# Tuning an antibody Fv against a DUF6894 protein

The target was a DUF6894 domain-containing protein from Hyphomicrobiales.

Target sequence: MPKYRFTTDDGKKVDRGDNPLDFADDKAATDAAQEALADMVHEVLPNGNSVDLTADVEDIAGKKIYHASLKFRGETADEGRARAAQLDAEADAAVDAVAKALDPDRNKTPN

Starting Fv, numbered sequentially along each chain: VH: QVQLVQSGAEVKKPGASVKVSCKAFGYTFLYYYIHWVRQAPGQGLEWVGWINANLGTTNYAQKFQGRVTMTRDTSISTAYMELSRLRSDDTAVYYCARSGWIRKIIRIWGQGTMVTVSS VL: DIQMTQSPSSVSASVGDRVTIACRASESVYSKLNWYQQRPGKAPQLLIYAADSLQSGVPSRFSGSGSGTDFTLTINSLQPEDFATYYCQQDYSDSVTFGGGTKLEIK

This is the structural model for those sequences.
Amino acid sequence: MPKYRFTTDDGKKVDRGDNPLDFADDKAATDAAQEALADMVHEVLPNGNSVDLTADVEDIAGKKIYHASLKFRGETADEGRARAAQLDAEADAAVDAVAKALDPDRNKTPN
Amino acid sequence: QVQLVQSGAEVKKPGASVKVSCKAFGYTFLYYYIHWVRQAPGQGLEWVGWINANLGTTNYAQKFQGRVTMTRDTSISTAYMELSRLRSDDTAVYYCARSGWIRKIIRIWGQGTMVTVSS
Amino acid sequence: DIQMTQSPSSVSASVGDRVTIACRASESVYSKLNWYQQRPGKAPQLLIYAADSLQSGVPSRFSGSGSGTDFTLTINSLQPEDFATYYCQQDYSDSVTFGGGTKLEIK
Repeated sequence: MPKYRFTTDDGKKVDRGDNPLDFADDKAATDAAQEALADMVHEVLPNGNSVDLTADVEDIAGKKIYHASLKFRGETADEGRARAAQLDAEADAAVDAVAKALDPDRNKTPN
Repeated sequence: QVQLVQSGAEVKKPGASVKVSCKAFGYTFLYYYIHWVRQAPGQGLEWVGWINANLGTTNYAQKFQGRVTMTRDTSISTAYMELSRLRSDDTAVYYCARSGWIRKIIRIWGQGTMVTVSS
Repeated sequence: DIQMTQSPSSVSASVGDRVTIACRASESVYSKLNWYQQRPGKAPQLLIYAADSLQSGVPSRFSGSGSGTDFTLTINSLQPEDFATYYCQQDYSDSVTFGGGTKLEIK
């Protein structure tokens, strides 16, 4: 059977799979990586509002076959309103910066 | 609820074979290994092997190579372990247990099956 | 096969004590080390996975540490229900191995 190496990362710890594992083909190995991500979700949630999980698959020669990620983001309604307000403020600042850059009088400033 | 339910206790004579079953409930049977782990009275845990429920491929501990056969029937979500040429030191509780394929973290165990081998 | 050696084989302790159990692998298993608790007459139950990650529902008085070949399970402030046998298990190899167990007995 072909052999594959798997690296998983739950945001706290990278688990390097230096000992290769047997799978029938690339599809079986990539399905296994997806199962590992699903298993990791069960262990890291519920735990906060931000989780980044990854799984990477290599063949025995070190060729990268597959990368998968699961990103979880949660927020309360109050947190969402605060984020929207901050994005509005950042957008206003960006508009002001563009307006300054496009000002037809920008070159009239004393030297 | 996720669980593994094993067949009942067995009493066998030396030289016989035993086949223990392990029926899975509450999850997709194909996505996991089923391990078999035995424990002789008063002794520690001893890994016998695993079966890939999807592929039917197996990996046996060297000590059991040639005497153990693990199979499964995916249509009834059931794994089996058969141990042949039994001897008195095969007397043990035999557990089935589930893990993922990459991380062999065993979160779910069956209730155990006592196999007694005596003359 | 990767040999897993636990020490001590048994330990006597009192409720409220802090207990440390060691597990050594014959070769590096990195962080692929799991701990199980087995109460008399029951199937084992997972306590710690990936060396130091606490399984859901396990009390915080349990903790794991180590990497490579040397690992430790620590139980702070022992409770009556903690008197059981503890096993380490490596999942680095395609073949699984367990340690010989450590029996924790009431003093």

Every structure and binding verdict here is a prediction from a modeled interface, not a measurement.

## 1. VH I102R with VL S31D/Y49F

VH Ile102 rested against target Phe6, Leu21 and Ala32. VL Ser31 grazed target Lys13, and VL Tyr49 hydrogen-bonded to target Glu43. With these swaps, the Fv was predicted to be a poorer binder than the start, which remained the incumbent.

No reliable pose emerged. Putting a charge into Ile102's hydrophobic patch may have hurt, but the three effects could not be separated.

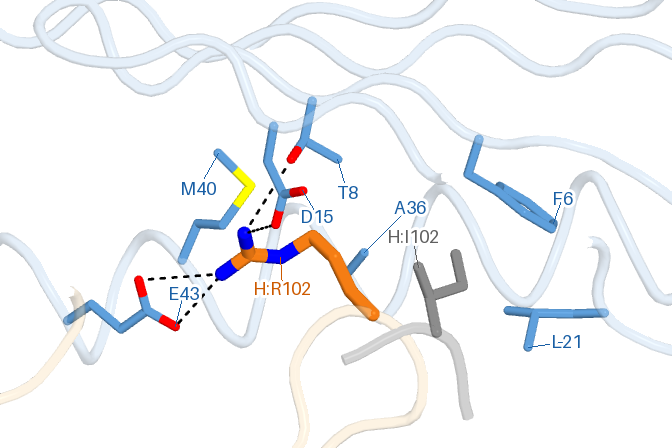
VH I102R, with the old side chain gray, the new one orange, and target residues including Phe6, Leu21 and Ala36 blue. Only one of the repeated predictions is pictured each time, with dashes for its possible hydrogen bonds; the text follows the consensus of the predictions, so the two can differ.

## 2. VL Y49N

VL Tyr49, a framework residue, leaned on target Glu43 as well as hydrogen-bonding to it. For Y49N, the model expected binding to hold about level, and the incumbent stayed.

Asn49 only brushed Glu43, suggesting that neither the ring nor its hydrogen bond was essential in the starting design.

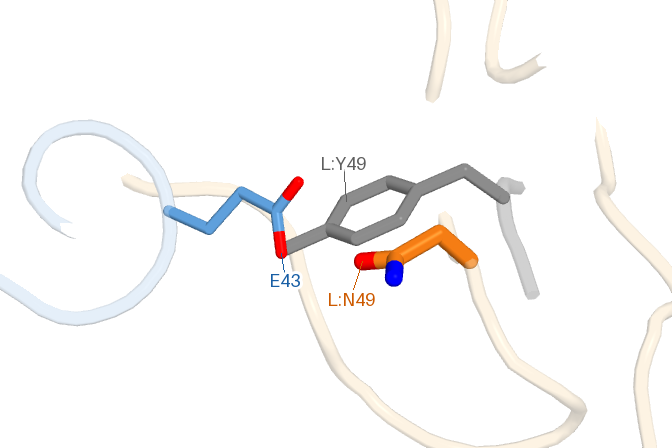
VL Y49N beside target Glu43.

## 3. VH W101L

VH Trp101, in CDR-H3, lay against target Phe23 and Ala32. On this prediction, W101L made binding stronger, and the variant became the incumbent.

Leu101 kept only the Phe23 contact, while VH Leu55 gained target Met1 and Asp22. The smaller side chain may have let the Fv settle more comfortably, outweighing the salt bridges that VH Arg103 and Arg107 lost with target Asp39.

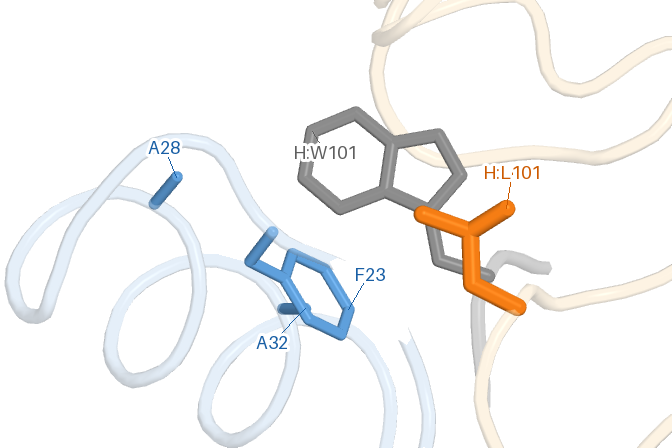
VH W101L with target Phe23, Ala28 and Ala32.

## 4. VH R103F

VH Arg103, also in CDR-H3, touched target Met40 and formed a salt bridge with Glu43 on the same helix. With R103F, predicted affinity worsened sharply, and the swap was dropped.

Phe103 lay against target Thr8 and Asp15 instead. A neutral ring cannot pair with an acid, so losing the positive charge in these acidic surroundings was the likely cost.

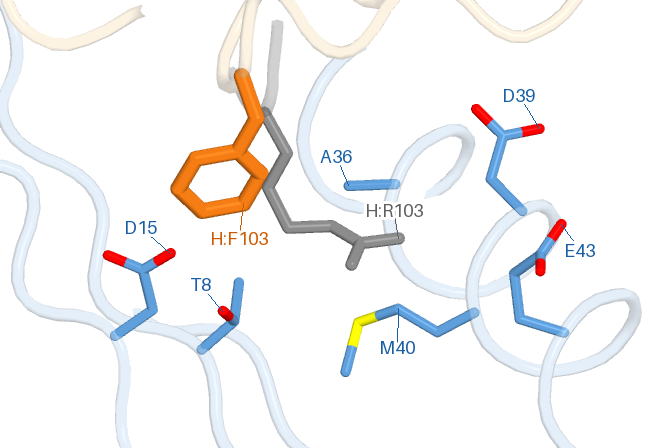
VH R103F among target Thr8, Asp15, Met40 and Glu43.

## 5. VH L55R/L101H/R103Y

VH Leu55, in CDR-H2, contacted target Met1, Asp22, Phe23 and Ala24. VH Leu101 shared Phe23, and VH Arg103 engaged target Met40 and Glu43. The verdict on this variant: it was predicted to bind far worse than the incumbent.

The model could not place it with confidence. Removing Arg103 may have contributed, as in variant 4, but two hydrophobic contact residues had also turned polar.

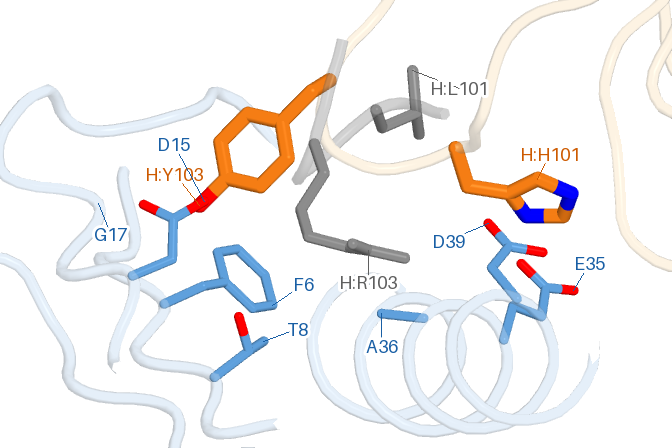
VH R103Y and L101H with target residues including Thr8, Asp15, Glu35 and Asp39.

## 6. VH I102Y with VL A50D/Y92H

VH Ile102 nestled among target Phe6, Ala32 and Ala36. VL Ala50 made a backbone hydrogen bond to target Lys13, and VL Tyr92 skimmed target Asp18 and Asn19. These swaps rendered the Fv a much weaker predicted binder, and none was kept.

There was no trustworthy pose to inspect. Tyrosine may have been too bulky for the isoleucine's niche, though that swap was never tested alone.

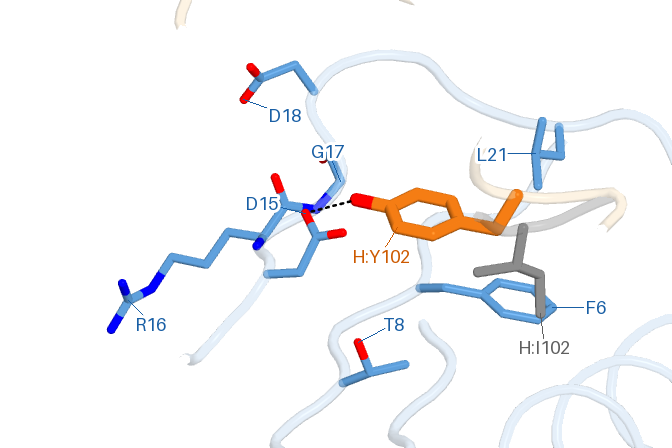
VH I102Y with target residues including Phe6, Thr8 and Leu21.

## 7. VH Y31T

VH Tyr31, in CDR-H1, pressed against Glu35 on a target helix. Y31T gave what the model rated a poorer binder than the incumbent.

Thr31 hardly reached Glu35. The short side chain probably could not cover the helix surface as the ring had.

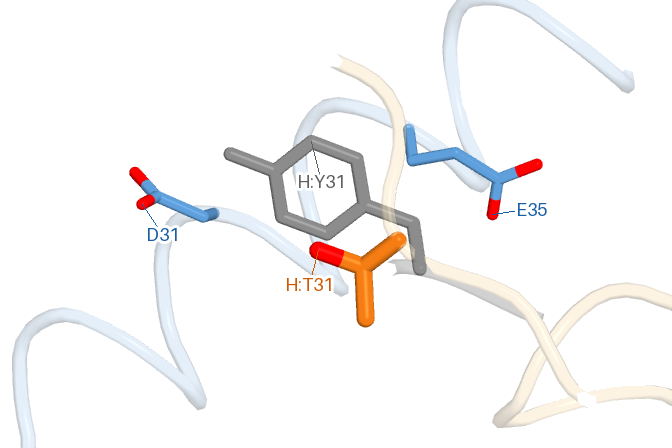
VH Y31T beside target Asp31 and Glu35.

## 8. VH L55K/R107S with VL D52Q

VH Leu55 covered target Met1 and the Asp22 to Ala24 loop. VH Arg107 formed a salt bridge with target Glu43, as VL Asp52 did with target Lys13. For this trio, the model expected binding to fall steeply, so the incumbent stood.

The pose was uncertain. Removing two paired charges while adding a charge at a packing position offered several possible causes, none isolated.

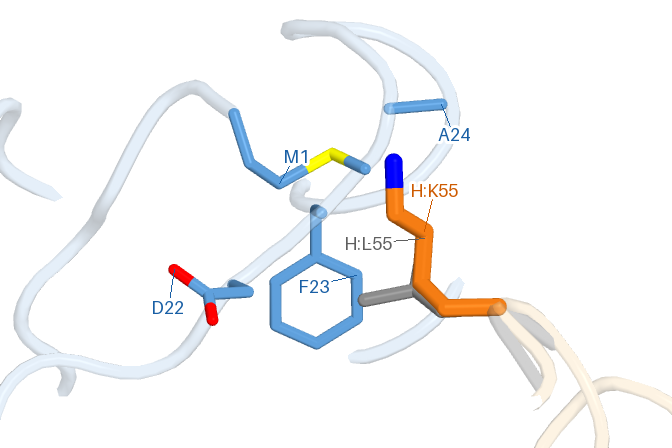
VH L55K, laid onto the incumbent's pose, with target Met1, Asp22, Phe23 and Ala24.

## 9. VL K32R

VL Lys32, in CDR-L1, formed a salt bridge with Asp15 on a target strand. On this prediction, K32R made binding weaker, and lysine stayed.

Arg32 kept the bridge. Elsewhere, VH Arg103 and Arg107 regained target Asp39, but VH Leu55 lost target Met1 and Asp22, and Arg103 left target Met40. The larger charged group may have nudged the Fv away from useful packing.

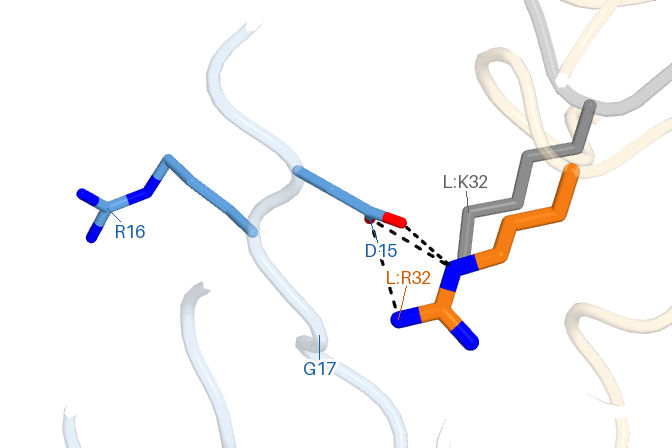
VL K32R with target Asp15, Arg16 and Gly17.

## 10. VH L101F

VH Leu101 sat against target Phe23. With L101F, computed affinity worsened, so leucine was retained.

Phe101 still met Phe23, but VH Leu55 lost target Asp22 and VH Arg103 lost target Met40. Both phenylalanine and tryptophan trailed leucine, suggesting that a bulky ring here disturbed the fit of other residues.

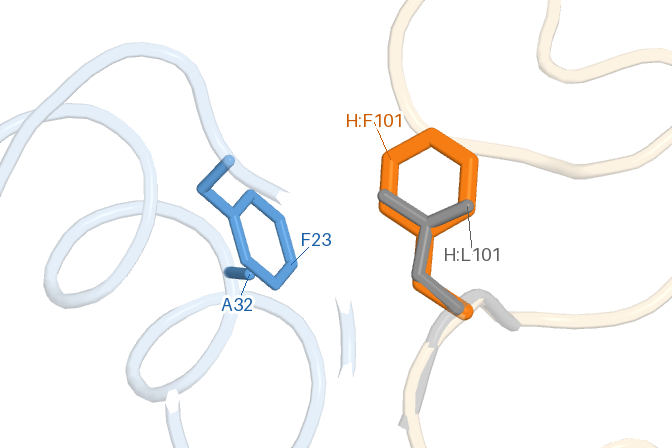
VH L101F beside target Phe23 and Ala32.

## 11. VL Y49K

In the incumbent, VL Tyr49 rested on target Glu43. The call on Y49K: it was predicted to bind worse, and it was set aside.

Lys49 touched Glu43 without forming a salt bridge, and VH Leu55 lost target Asp22. With two VH arginines already paired to Glu43, another positive charge may have been a burden that neutral asparagine had not imposed.

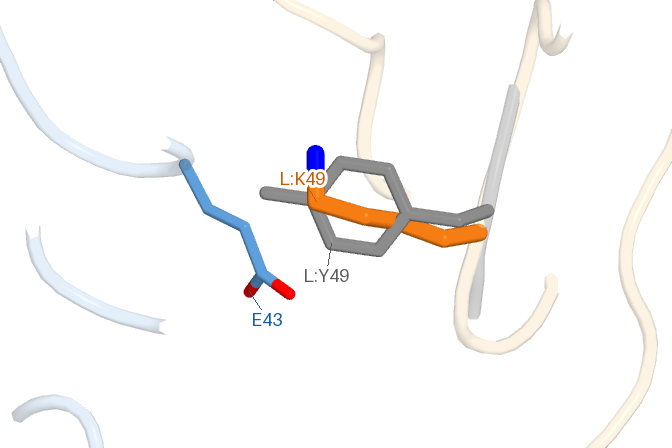
VL Y49K beside target Glu43.

## 12. VH Y33W/L55M/R107N

VH Tyr33 grazed target Leu21, VH Leu55 covered target Met1 and Asp22 to Ala24, and VH Arg107 paired with target Glu43. The swaps rendered the Fv a weaker predicted binder than the incumbent.

Trp33 remained peripheral, Met55 reached only Met1 and Asp22, and Asn107 had no lasting contact. VH Tyr32 picked up target Asp39, apparently too little to offset the combined losses.

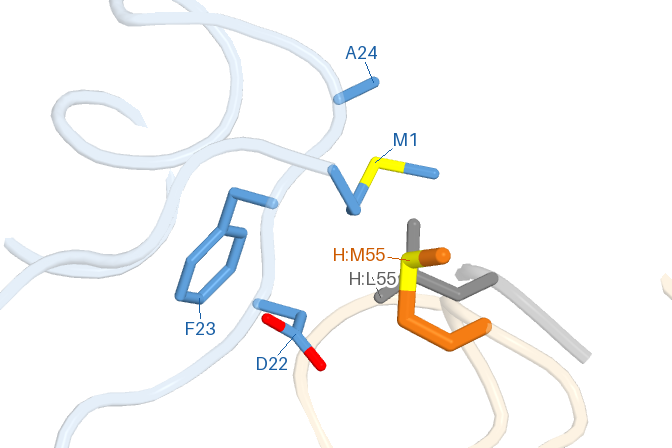
VH L55M with target Met1, Asp22, Phe23 and Ala24.

## 13. VL A50W

VL Ala50, in CDR-L2, offered only a backbone hydrogen bond to target Lys13. A50W gave what the model rated a better binder, which became the incumbent with VH W101L still in place.

Trp50 kept that bond and lay against target Asp15. VH Arg103 added a hydrogen bond to target Thr8 and a salt bridge to target Asp10, while VH Tyr32 met target Asp39. The indole probably filled space that alanine had left empty.

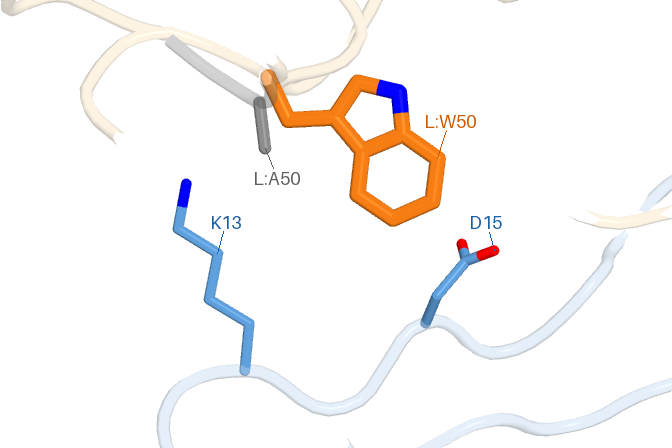
VL A50W with target Lys13 and Asp15.

## 14. VL Y92L

VL Tyr92, in CDR-L3, made only glancing contact with target Asn19. For Y92L, the model expected binding to hold roughly steady, and the swap was not adopted.

Leu92 touched Asn19 just as lightly, so this side chain probably contributed little.

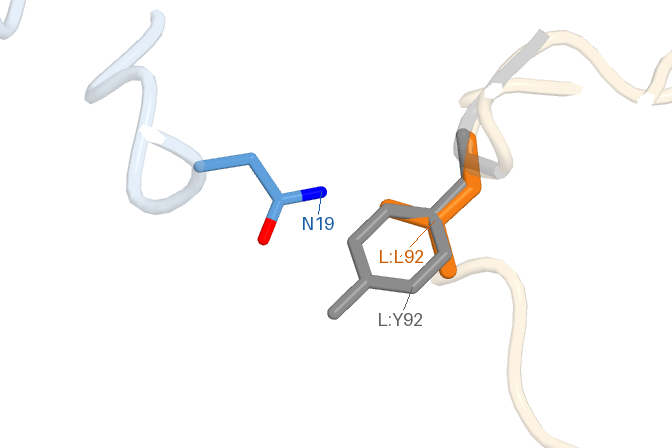
VL Y92L beside target Asn19.

## 15. VH R98N with VL S31D/Q55L

VH Arg98 brushed target Asp39, while VL Ser31 and Gln55 had no consistent target contact. On this prediction, the swaps made binding stronger, and all three were kept.

VL Asp31 formed a salt bridge with target Lys13, VL Leu55 rested on target Glu43, and VH Asn98 made no stable contact. VH Thr28 gained a hydrogen bond to target Glu35, and VH Arg107 traded target Glu43 for His42. Charge pairing and extra packing plausibly helped, but no single swap could take the credit. S31D had also appeared in variant 1, a reminder that a group's result is no verdict on each member.

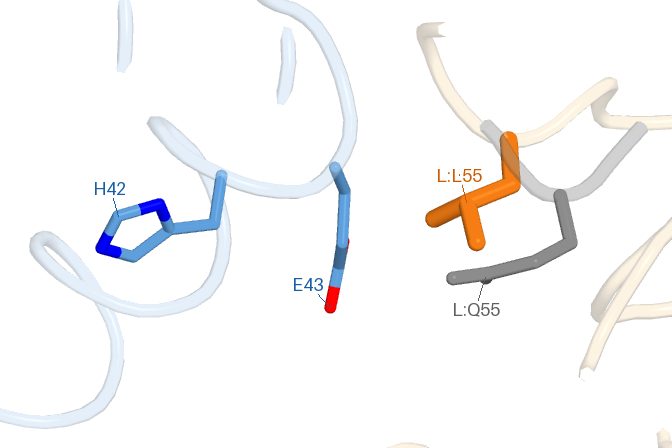
VL Q55L with target His42 and Glu43.

## What this target wants from a binder

The best design was variant 15, carrying VH R98N/W101L and VL S31D/A50W/Q55L. It had a confidently modeled interface and was predicted to bind far better than the start.

Its sequence: VH: QVQLVQSGAEVKKPGASVKVSCKAFGYTFLYYYIHWVRQAPGQGLEWVGWINANLGTTNYAQKFQGRVTMTRDTSISTAYMELSRLRSDDTAVYYCANSGLIRKIIRIWGQGTMVTVSS VL: DIQMTQSPSSVSASVGDRVTIACRASESVYDKLNWYQQRPGKAPQLLIYWADSLLSGVPSRFSGSGSGTDFTLTINSLQPEDFATYYCQQDYSDSVTFGGGTKLEIK

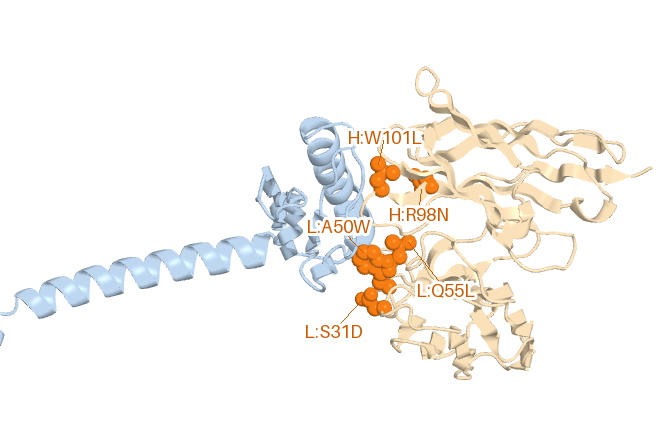
The whole final complex, with the target pale blue, the binder pale orange, and side chains that differ from the start as orange spheres.

On VH, the predictions favored moderately sized aliphatic residues at the hydrophobic contacts: Leu101 on target Phe23, Ile102 among target Phe6, Ala32 and Ala36, and Leu55 by target Met1. The case for the latter two rested on combined swaps. They also favored a broad ring at VH 31 against the target helix, and arginine at VH 103 to pair with target Asp10 and Glu43.

On VL, the favored design matched charges, with Asp31 and Asp52 facing target Lys13 and Lys32 facing target Asp15. VL Trp50 and Leu55 added packing on target Asp15 and Glu43, while VL 92 accepted either tyrosine or leucine.

The predictions argued against bulky aromatics at VH 101, a short side chain at VH 31, lysine at VL 49, arginine at VL 32 and, most strongly among the single swaps, trading the charge of VH Arg103 for a ring.